# Mutational analysis of a nanobody designed against 2-C-methyl-D-erythritol 2,4-cyclodiphosphate synthase

Target, bacterial 2-C-methyl-D-erythritol 2,4-cyclodiphosphate synthase: MVRTGIGWDVHPLVEGAELHLGCLHFPDAEKGLKGHSDADVVCHAICDALLGAAALGDIGDYFPDTDPEFEGCPGSKLLERVRDMVAEKGYRIVNVDCTVMSDAVRLGPKKKDMARTVASHLGLRPDEVCVKATTWEGHGAVGRGEVIACEAIATVRR

Starting nanobody (VHH), numbered sequentially: QVQLVESGGGLVQAGDSLRLACAASGIISLLITLGWFRQAPGKEREYIARIAVLTDKTYYADSVKGRYTISRDNAKNTAYLQMNSLKPEDTANYYCAARVKPRTGDRPSDYDYWGQGTQVTVSS

Modelled complex:
Amino acid sequence: MVRTGIGWDVHPLVEGAELHLGCLHFPDAEKGLKGHSDADVVCHAICDALLGAAALGDIGDYFPDTDPEFEGCPGSKLLERVRDMVAEKGYRIVNVDCTVMSDAVRLGPKKKDMARTVASHLGLRPDEVCVKATTWEGHGAVGRGEVIACEAIATVRR
Amino acid sequence: QVQLVESGGGLVQAGDSLRLACAASGIISLLITLGWFRQAPGKEREYIARIAVLTDKTYYADSVKGRYTISRDNAKNTAYLQMNSLKPEDTANYYCAARVKPRTGDRPSDYDYWGQGTQVTVSS
């Protein structure tokens, strides 16, 4: 049996915050993502996709932004927890695909590193995770550099 | 769903150190927080310390701050309570507790699973 889930996340891009995307730190970025955890929008979208595929709910059901114990929690820790939750439900992750949406951050050289790092935390091979990037062509909150968004899809099986 | 088993209690002299362990088993992917409480005879359960499972952040009650250290071994799903400079007032039954729902309190009612306790007796 094969199941599919989708995930979607968005975070404000602000001065003075650290930037983490796909478990990579971008230390030279002028702006970062605002959130309760490390605000890694890629990891969060993937977590939601995996939870959805297993019919476990959404990331807010397990890691609410009102819980101080999750403050600063790395996206890698969330990925590993959700991997384990999916496995305990009896599913195995087949693959993950995602698109990072940003006009403000150049992602091309980092896409393979993100995919490899995410795959490592999920117990997958590098070719089982794909990270894509696109702009919104200067339009909307993404195009104006106010937010970074990510959409993910995950496939699990029994 | 979650089982907690404490160990390491015993009789010690004032000034001694003792290390308690709390081994967690069952559906451990649910664990958010592991904590320690104690209950002296005739008193209510008292919060001692807790550790957040995902971030390893630690929190301590004022009564033990500076003398007790909580830590965790993720590979063994075990939390430890290192108790130094023990006093007769530390004599109590020590309980491990687990939280599997996001909550912000330190009261016994904020914890979902409990161990059976391990006795610590500190003689003068």

All structures and effects on binding were computed rather than measured, and are best read as plausible estimates.

## Round 1: L31F and L54R

L31F and L54R were introduced together into the starting nanobody, the first parent. In CDR1, L31 had formed a backbone hydrogen bond to target R81, while L54 in CDR2 had rested against target F63, F70, C73 and R81.

With these mutations, the binder was predicted to bind less readily, and the parent was kept. No reliable pose emerged. Placing a positive charge among nonpolar residues and beside target R81 may have been unfavorable, although neither mutation was tested alone.

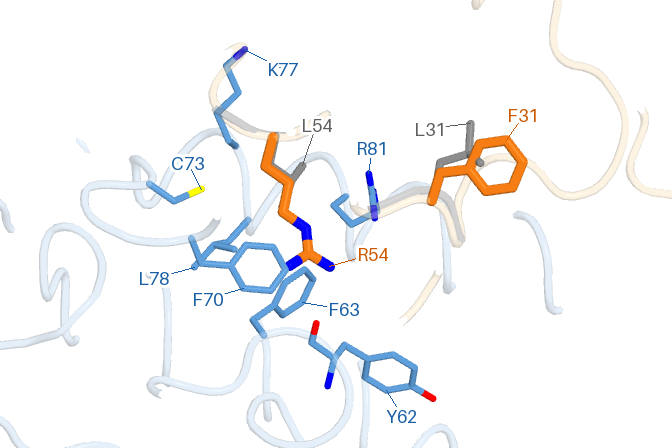
L54R and L31F laid onto the parent's pose near target F63, F70, C73 and R81, with old side chains in gray, new ones in orange and target residues in blue. In every panel, a dashed line is a polar contact in that particular model; a bond that most other predictions lack is treated as absent in the text.

## Round 2: I28T and L31S

I28T and L31S made two CDR1 side chains smaller and more polar. Binder I28 had only grazed target E88, and L31 had bonded to target R81 through its backbone.

The modelled interface was plausibly less stable, and both mutations were dropped. The variant could not be placed with confidence. Because neither original side chain made much contact with the target, the contacts did not explain the loss.

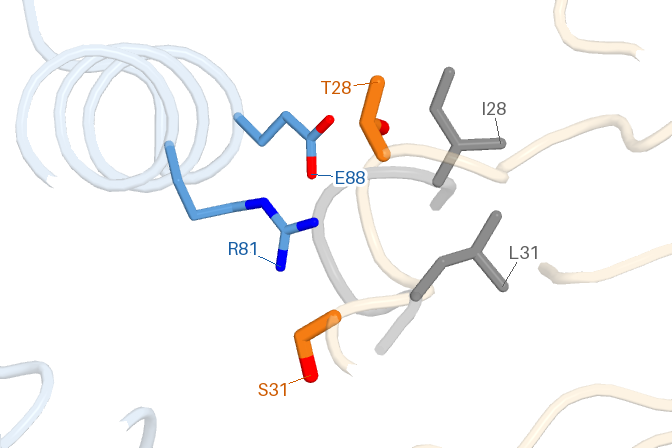
I28T and L31S superimposed on the parent's pose beside target R81 and E88.

## Round 3: S29I and L54Y

S29I was paired with L54Y. In CDR1, S29 had contacted target D84 and formed hydrogen bonds to target E88 and, through its backbone, R81. Binder L54 had occupied the target patch around F63 and F70.

Engineered into the parent, the pair loosened predicted binding and was discarded. The binding geometry was uncertain. Loss of the serine hydroxyl or a new hydroxyl in the largely nonpolar patch could have contributed.

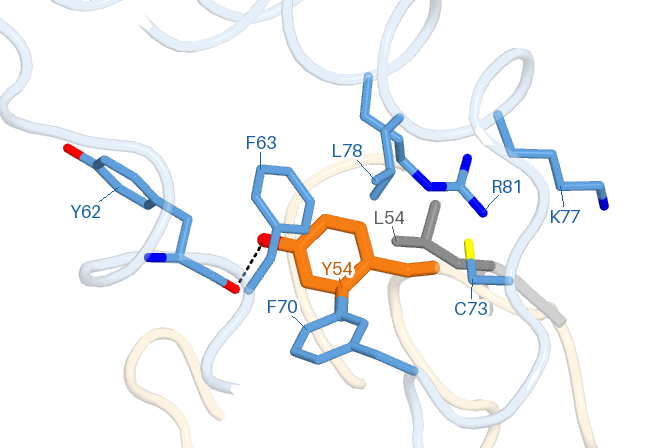
L54Y among target Y62, F63, F70, C73 and R81.

## Round 4: L54I and T104I

L54I and T104I placed isoleucine in CDR2 and CDR3. Binder L54 had contacted target F63, F70, C73 and R81, whereas T104 had scarcely reached target T66 and P68.

This variant was expected to bind less readily and was not retained. It had no dependable pose. Isoleucine branches closer to the backbone than leucine, so shape may have mattered at position 54, but an effect of T104I could not be excluded.

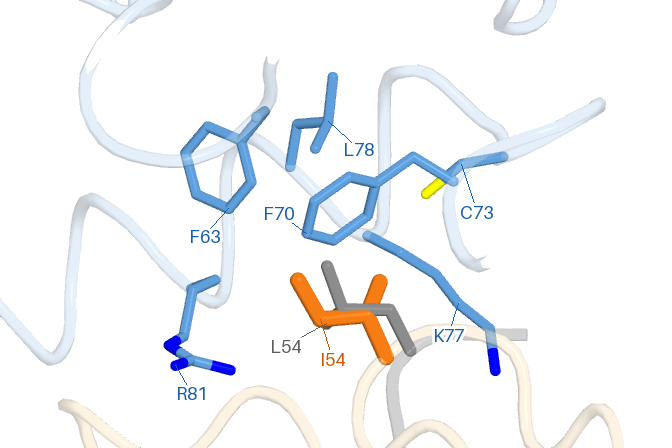
L54I with target F63, F70, C73 and R81.

## Round 5: R103Y

R103Y replaced a CDR3 arginine that had made only marginal contact with D67, in a target loop.

The computed interface was far more stable, and the variant became the parent. Binder Y103 formed a backbone hydrogen bond to target D67 and lay against target P68. Aromatic rings pack well on proline, and this contact probably helped hold the CDR3 backbone in position for the bond.

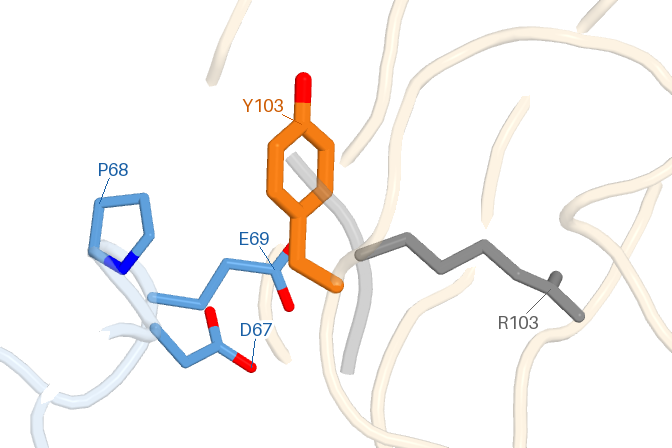
R103Y beside target D67, P68 and E69.

## Round 6: L54D and Y59K

L54D and Y59K added two charges to CDR2. In the new parent, L54 had contacted target F63, F70 and C73, and Y59 had leaned on target E69.

Together, the mutations were predicted to weaken binding greatly, and the parent stood. No clear binding mode was found. Burying aspartate against phenylalanines would carry a high desolvation cost, a likely contributor, although the loss of binder Y59 may also have mattered.

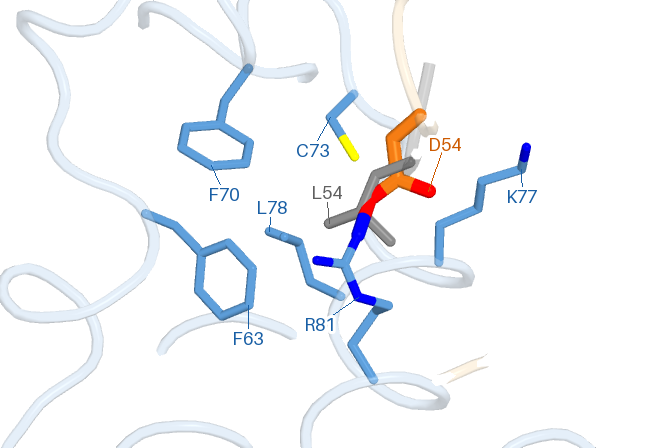
L54D near target F63, F70, C73 and L78.

## Round 7: I32E and L54W

I32E and L54W altered two binder residues that shared target F70. I32 had touched it from CDR1, and L54 had also reached target F63 and C73.

The resulting binder was predicted to engage the target much less readily and was set aside. Its placement was unresolved. Glutamate may have been unsuited to a nonpolar contact near acidic target E69, or tryptophan may have been too large for the patch.

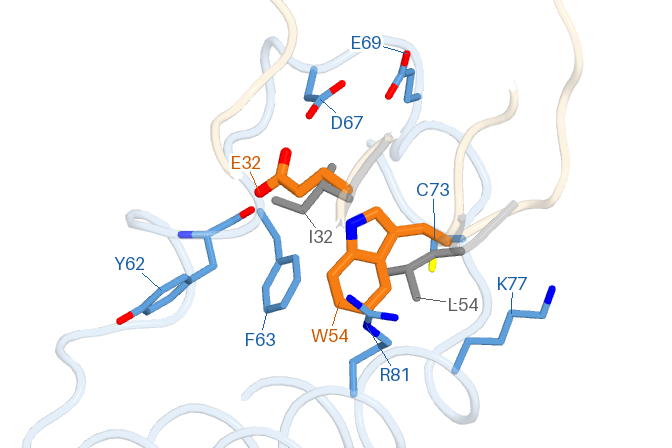
I32E and L54W with target Y62, F63, E69, C73 and R81.

## Round 8: A52F

A52F enlarged a CDR2 alanine that had sat against target E69.

The modelled interface was plausibly more stable, and A52F was carried forward with R103Y. Binder F52 covered target E69, F70 and C73. Elsewhere, binder L54 gained contact with target K77, and Y103 with target E69. The binder lost a backbone hydrogen bond from L30 to target R81, along with the packing of I32 against target F70 and of T33 against target E69. The broader nonpolar coverage apparently outweighed these losses.

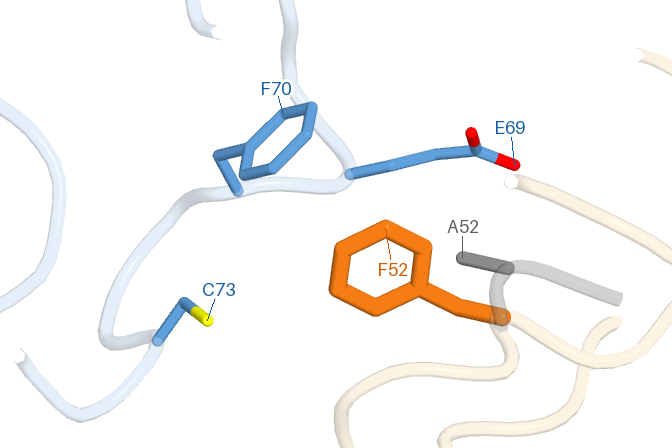
A52F beside target E69, F70 and C73.

## Round 9: L31W

L31W placed a bulky ring on the CDR1 residue whose backbone had bonded to target R81.

Introduced into the parent, the mutation loosened computed binding and was not kept. W31 preserved the hydrogen bond, while binder L54 exchanged its contact with target K77 for one with R81. The indole added no packing of its own and may instead have shifted the neighboring CDR2 loop.

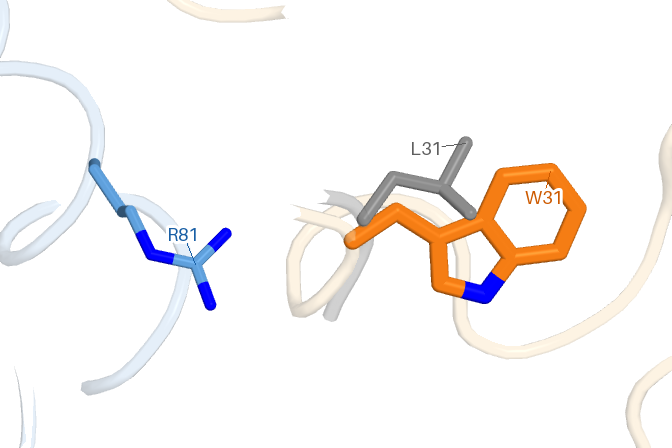
L31W next to target R81.

## Round 10: Y103F

Y103F removed the hydroxyl from binder Y103, which had made a backbone hydrogen bond to target D67 and contacted target P68 and E69.

The binder was now expected to bind less readily, so tyrosine was retained. F103 made the same contacts, which left the difference unexplained. The hydroxyl might have suited the polar surroundings of this acidic stretch of the target.

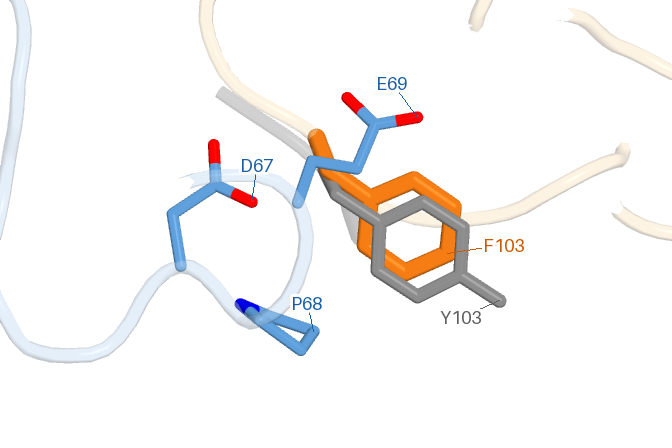
Y103F with target D67, P68 and E69.

## Round 11: I32Y and L54F

I32Y and L54F made two aliphatic binder positions aromatic. In the parent, I32 had merely brushed target E69, F70 and R81, and L54 had contacted target F70, C73 and K77.

The interface was predicted to be more stable, and both mutations entered the parent. Binder Y32 formed a hydrogen bond to the backbone of target Y62 and packed against Y62 and F70. Binder F54 kept the leucine's contacts and added target F63, L78 and R81. The rings probably filled the hydrophobic surface more completely, although their separate contributions were not resolved.

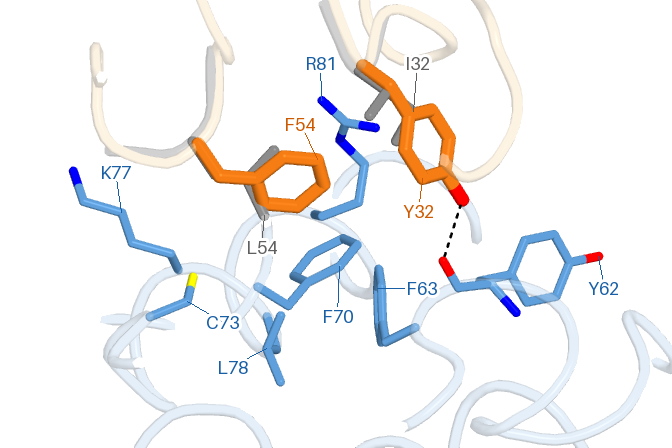
I32Y and L54F among target Y62, F63, F70, L78 and R81.

## Round 12: R99K

R99K exchanged one basic residue for another in CDR3, where R99 had formed a salt bridge with target E69.

Built into the parent, the mutation weakened predicted binding and was rejected. K99 made no persistent contact with the target, and binder Y103 no longer rested on target P68. Charge alone seemed insufficient, perhaps because the bridge required arginine's longer reach and branched guanidinium group.

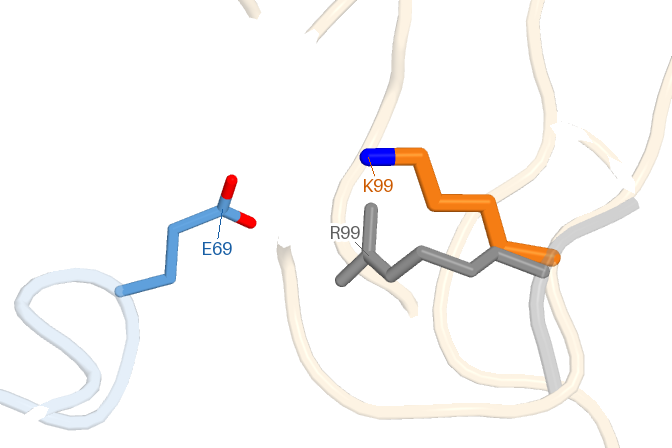
R99K near target E69.

## Round 13: Y32R and P102L

Y32R was combined with P102L in CDR3. Binder Y32 had contacted target Y62 and F70 and bonded to the Y62 backbone, while P102 had lain against target loop residues P64 and D67.

The double mutant was predicted to bind far less readily and was discarded. It yielded no trustworthy pose. Loss of aromatic packing at position 32, loss of proline's rigidity in CDR3, or both could have been responsible.

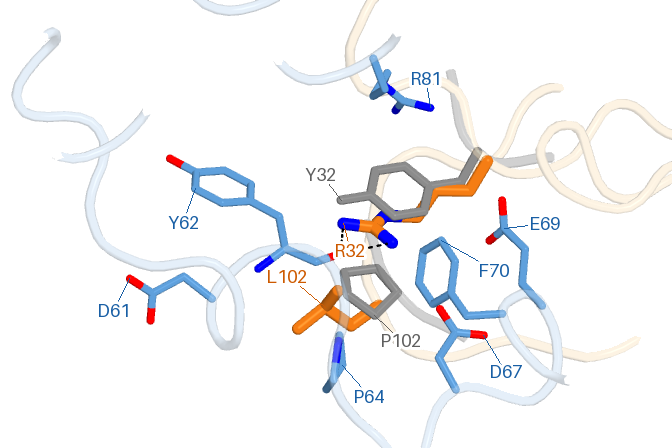
Y32R and P102L with target Y62, P64, D67 and F70.

## Round 14: I27N

I27N put a polar amide in place of a CDR1 isoleucine that had packed against target E88.

The modelled interface was plausibly about as stable as before, and the parent was left unchanged. N27 made only glancing contact with target E88, suggesting that the original packing had contributed little.

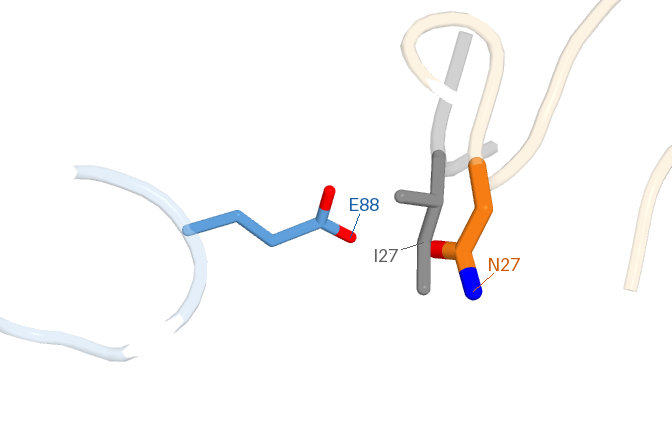
I27N beside target E88.

## Round 15: S29T

S29T added a methyl group to binder S29, which had contacted target D84 and made a backbone hydrogen bond to target R81.

Engineered into the parent, the mutation roughly preserved predicted binding but was not adopted. T29 kept both interactions, so the methyl group was apparently accommodated along the target helix without adding anything useful.

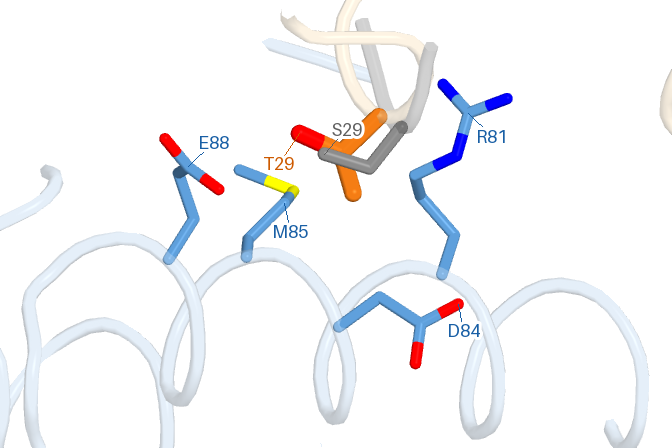
S29T with target R81, D84, M85 and E88.

## Round 16: F54P

F54P replaced the binder ring that had spanned target F63, F70, C73, K77, L78 and R81.

With proline there, the binder was expected to bind much less readily, and F54 was kept. P54 touched only target R81. The loss of hydrophobic packing was the likely cause, possibly compounded by proline's constraint on the CDR2 backbone.

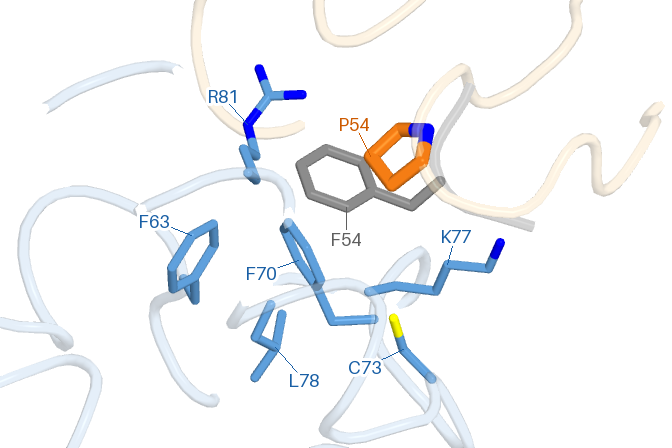
F54P near target F63, F70, C73, K77, L78 and R81.

## Round 17: F54Y

F54Y added a hydroxyl to the same binder ring, which had been seated among target F63, F70, C73, K77, L78 and R81.

The computed interface was less stable, and the parent was retained. Y54 kept all these contacts and gained a hydrogen bond to target R81. That bond probably did not repay the cost of bringing a polar group into a mostly nonpolar site.

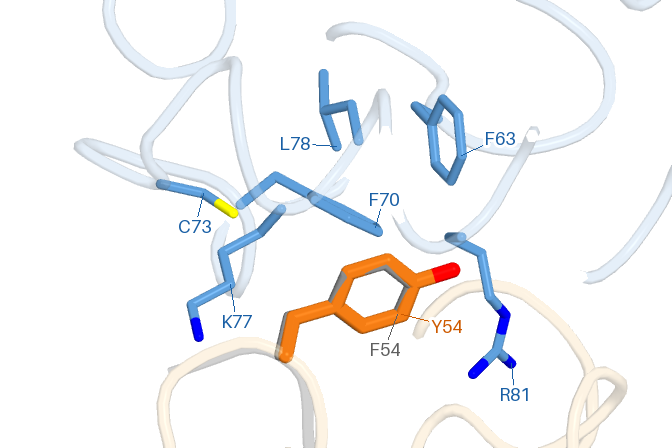
F54Y among target F63, F70, C73, K77, L78 and R81.

## Final design and target preferences

The best design arose in round 11 and carried I32Y, A52F, L54F and R103Y. It was predicted to bind far better than the starting nanobody, and its interface was modelled with confidence.

Final sequence: QVQLVESGGGLVQAGDSLRLACAASGIISLLYTLGWFRQAPGKEREYIARIFVFTDKTYYADSVKGRYTISRDNAKNTAYLQMNSLKPEDTANYYCAARVKPYTGDRPSDYDYWGQGTQVTVSS

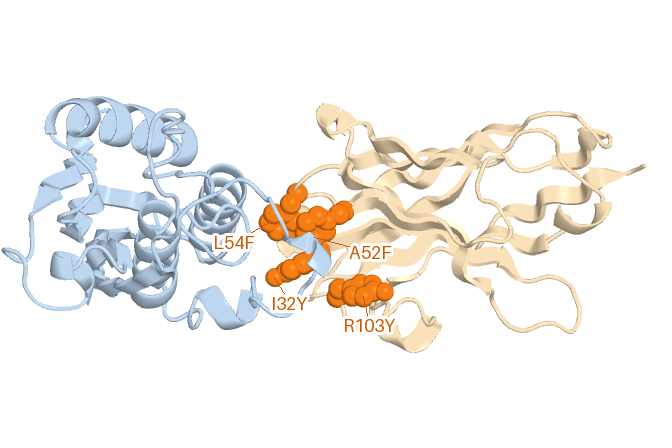
The final complex, with the target in pale blue, the binder in pale orange and side chains that differ from the start as orange spheres.

The predictions favored aromatic side chains over the target's hydrophobic surface around F70. Phenylalanine was the best residue tried at binder position 54, reaching from target F63 to L78 and R81. Beside it, phenylalanine was preferred to alanine at position 52, and binder Y32, gained together with F54, supplied packing and a hydrogen bond at target Y62.

Along the target's acidic stretch, the favored design held E69 in salt bridges with binder R50 and R99, set P102 against target P64 and D67, and placed Y103 over target P68. Tyrosine was preferred at 103 to both arginine and phenylalanine. Binder positions 29 and 31 held target R81 through their backbones, and nearby there was some latitude, since I27N and S29T were tolerated.

The predictions disfavored proline or tyrosine at binder position 54, lysine at 99 and tryptophan at 31. Charged residues at 32 or 54, and isoleucine or tryptophan at 54, also fared poorly, though only ever in combination with a second mutation. Overall, the predictions favored well-fitted nonpolar rings at the center of the site, with hydroxyls and arginines placed toward the target's polar groups.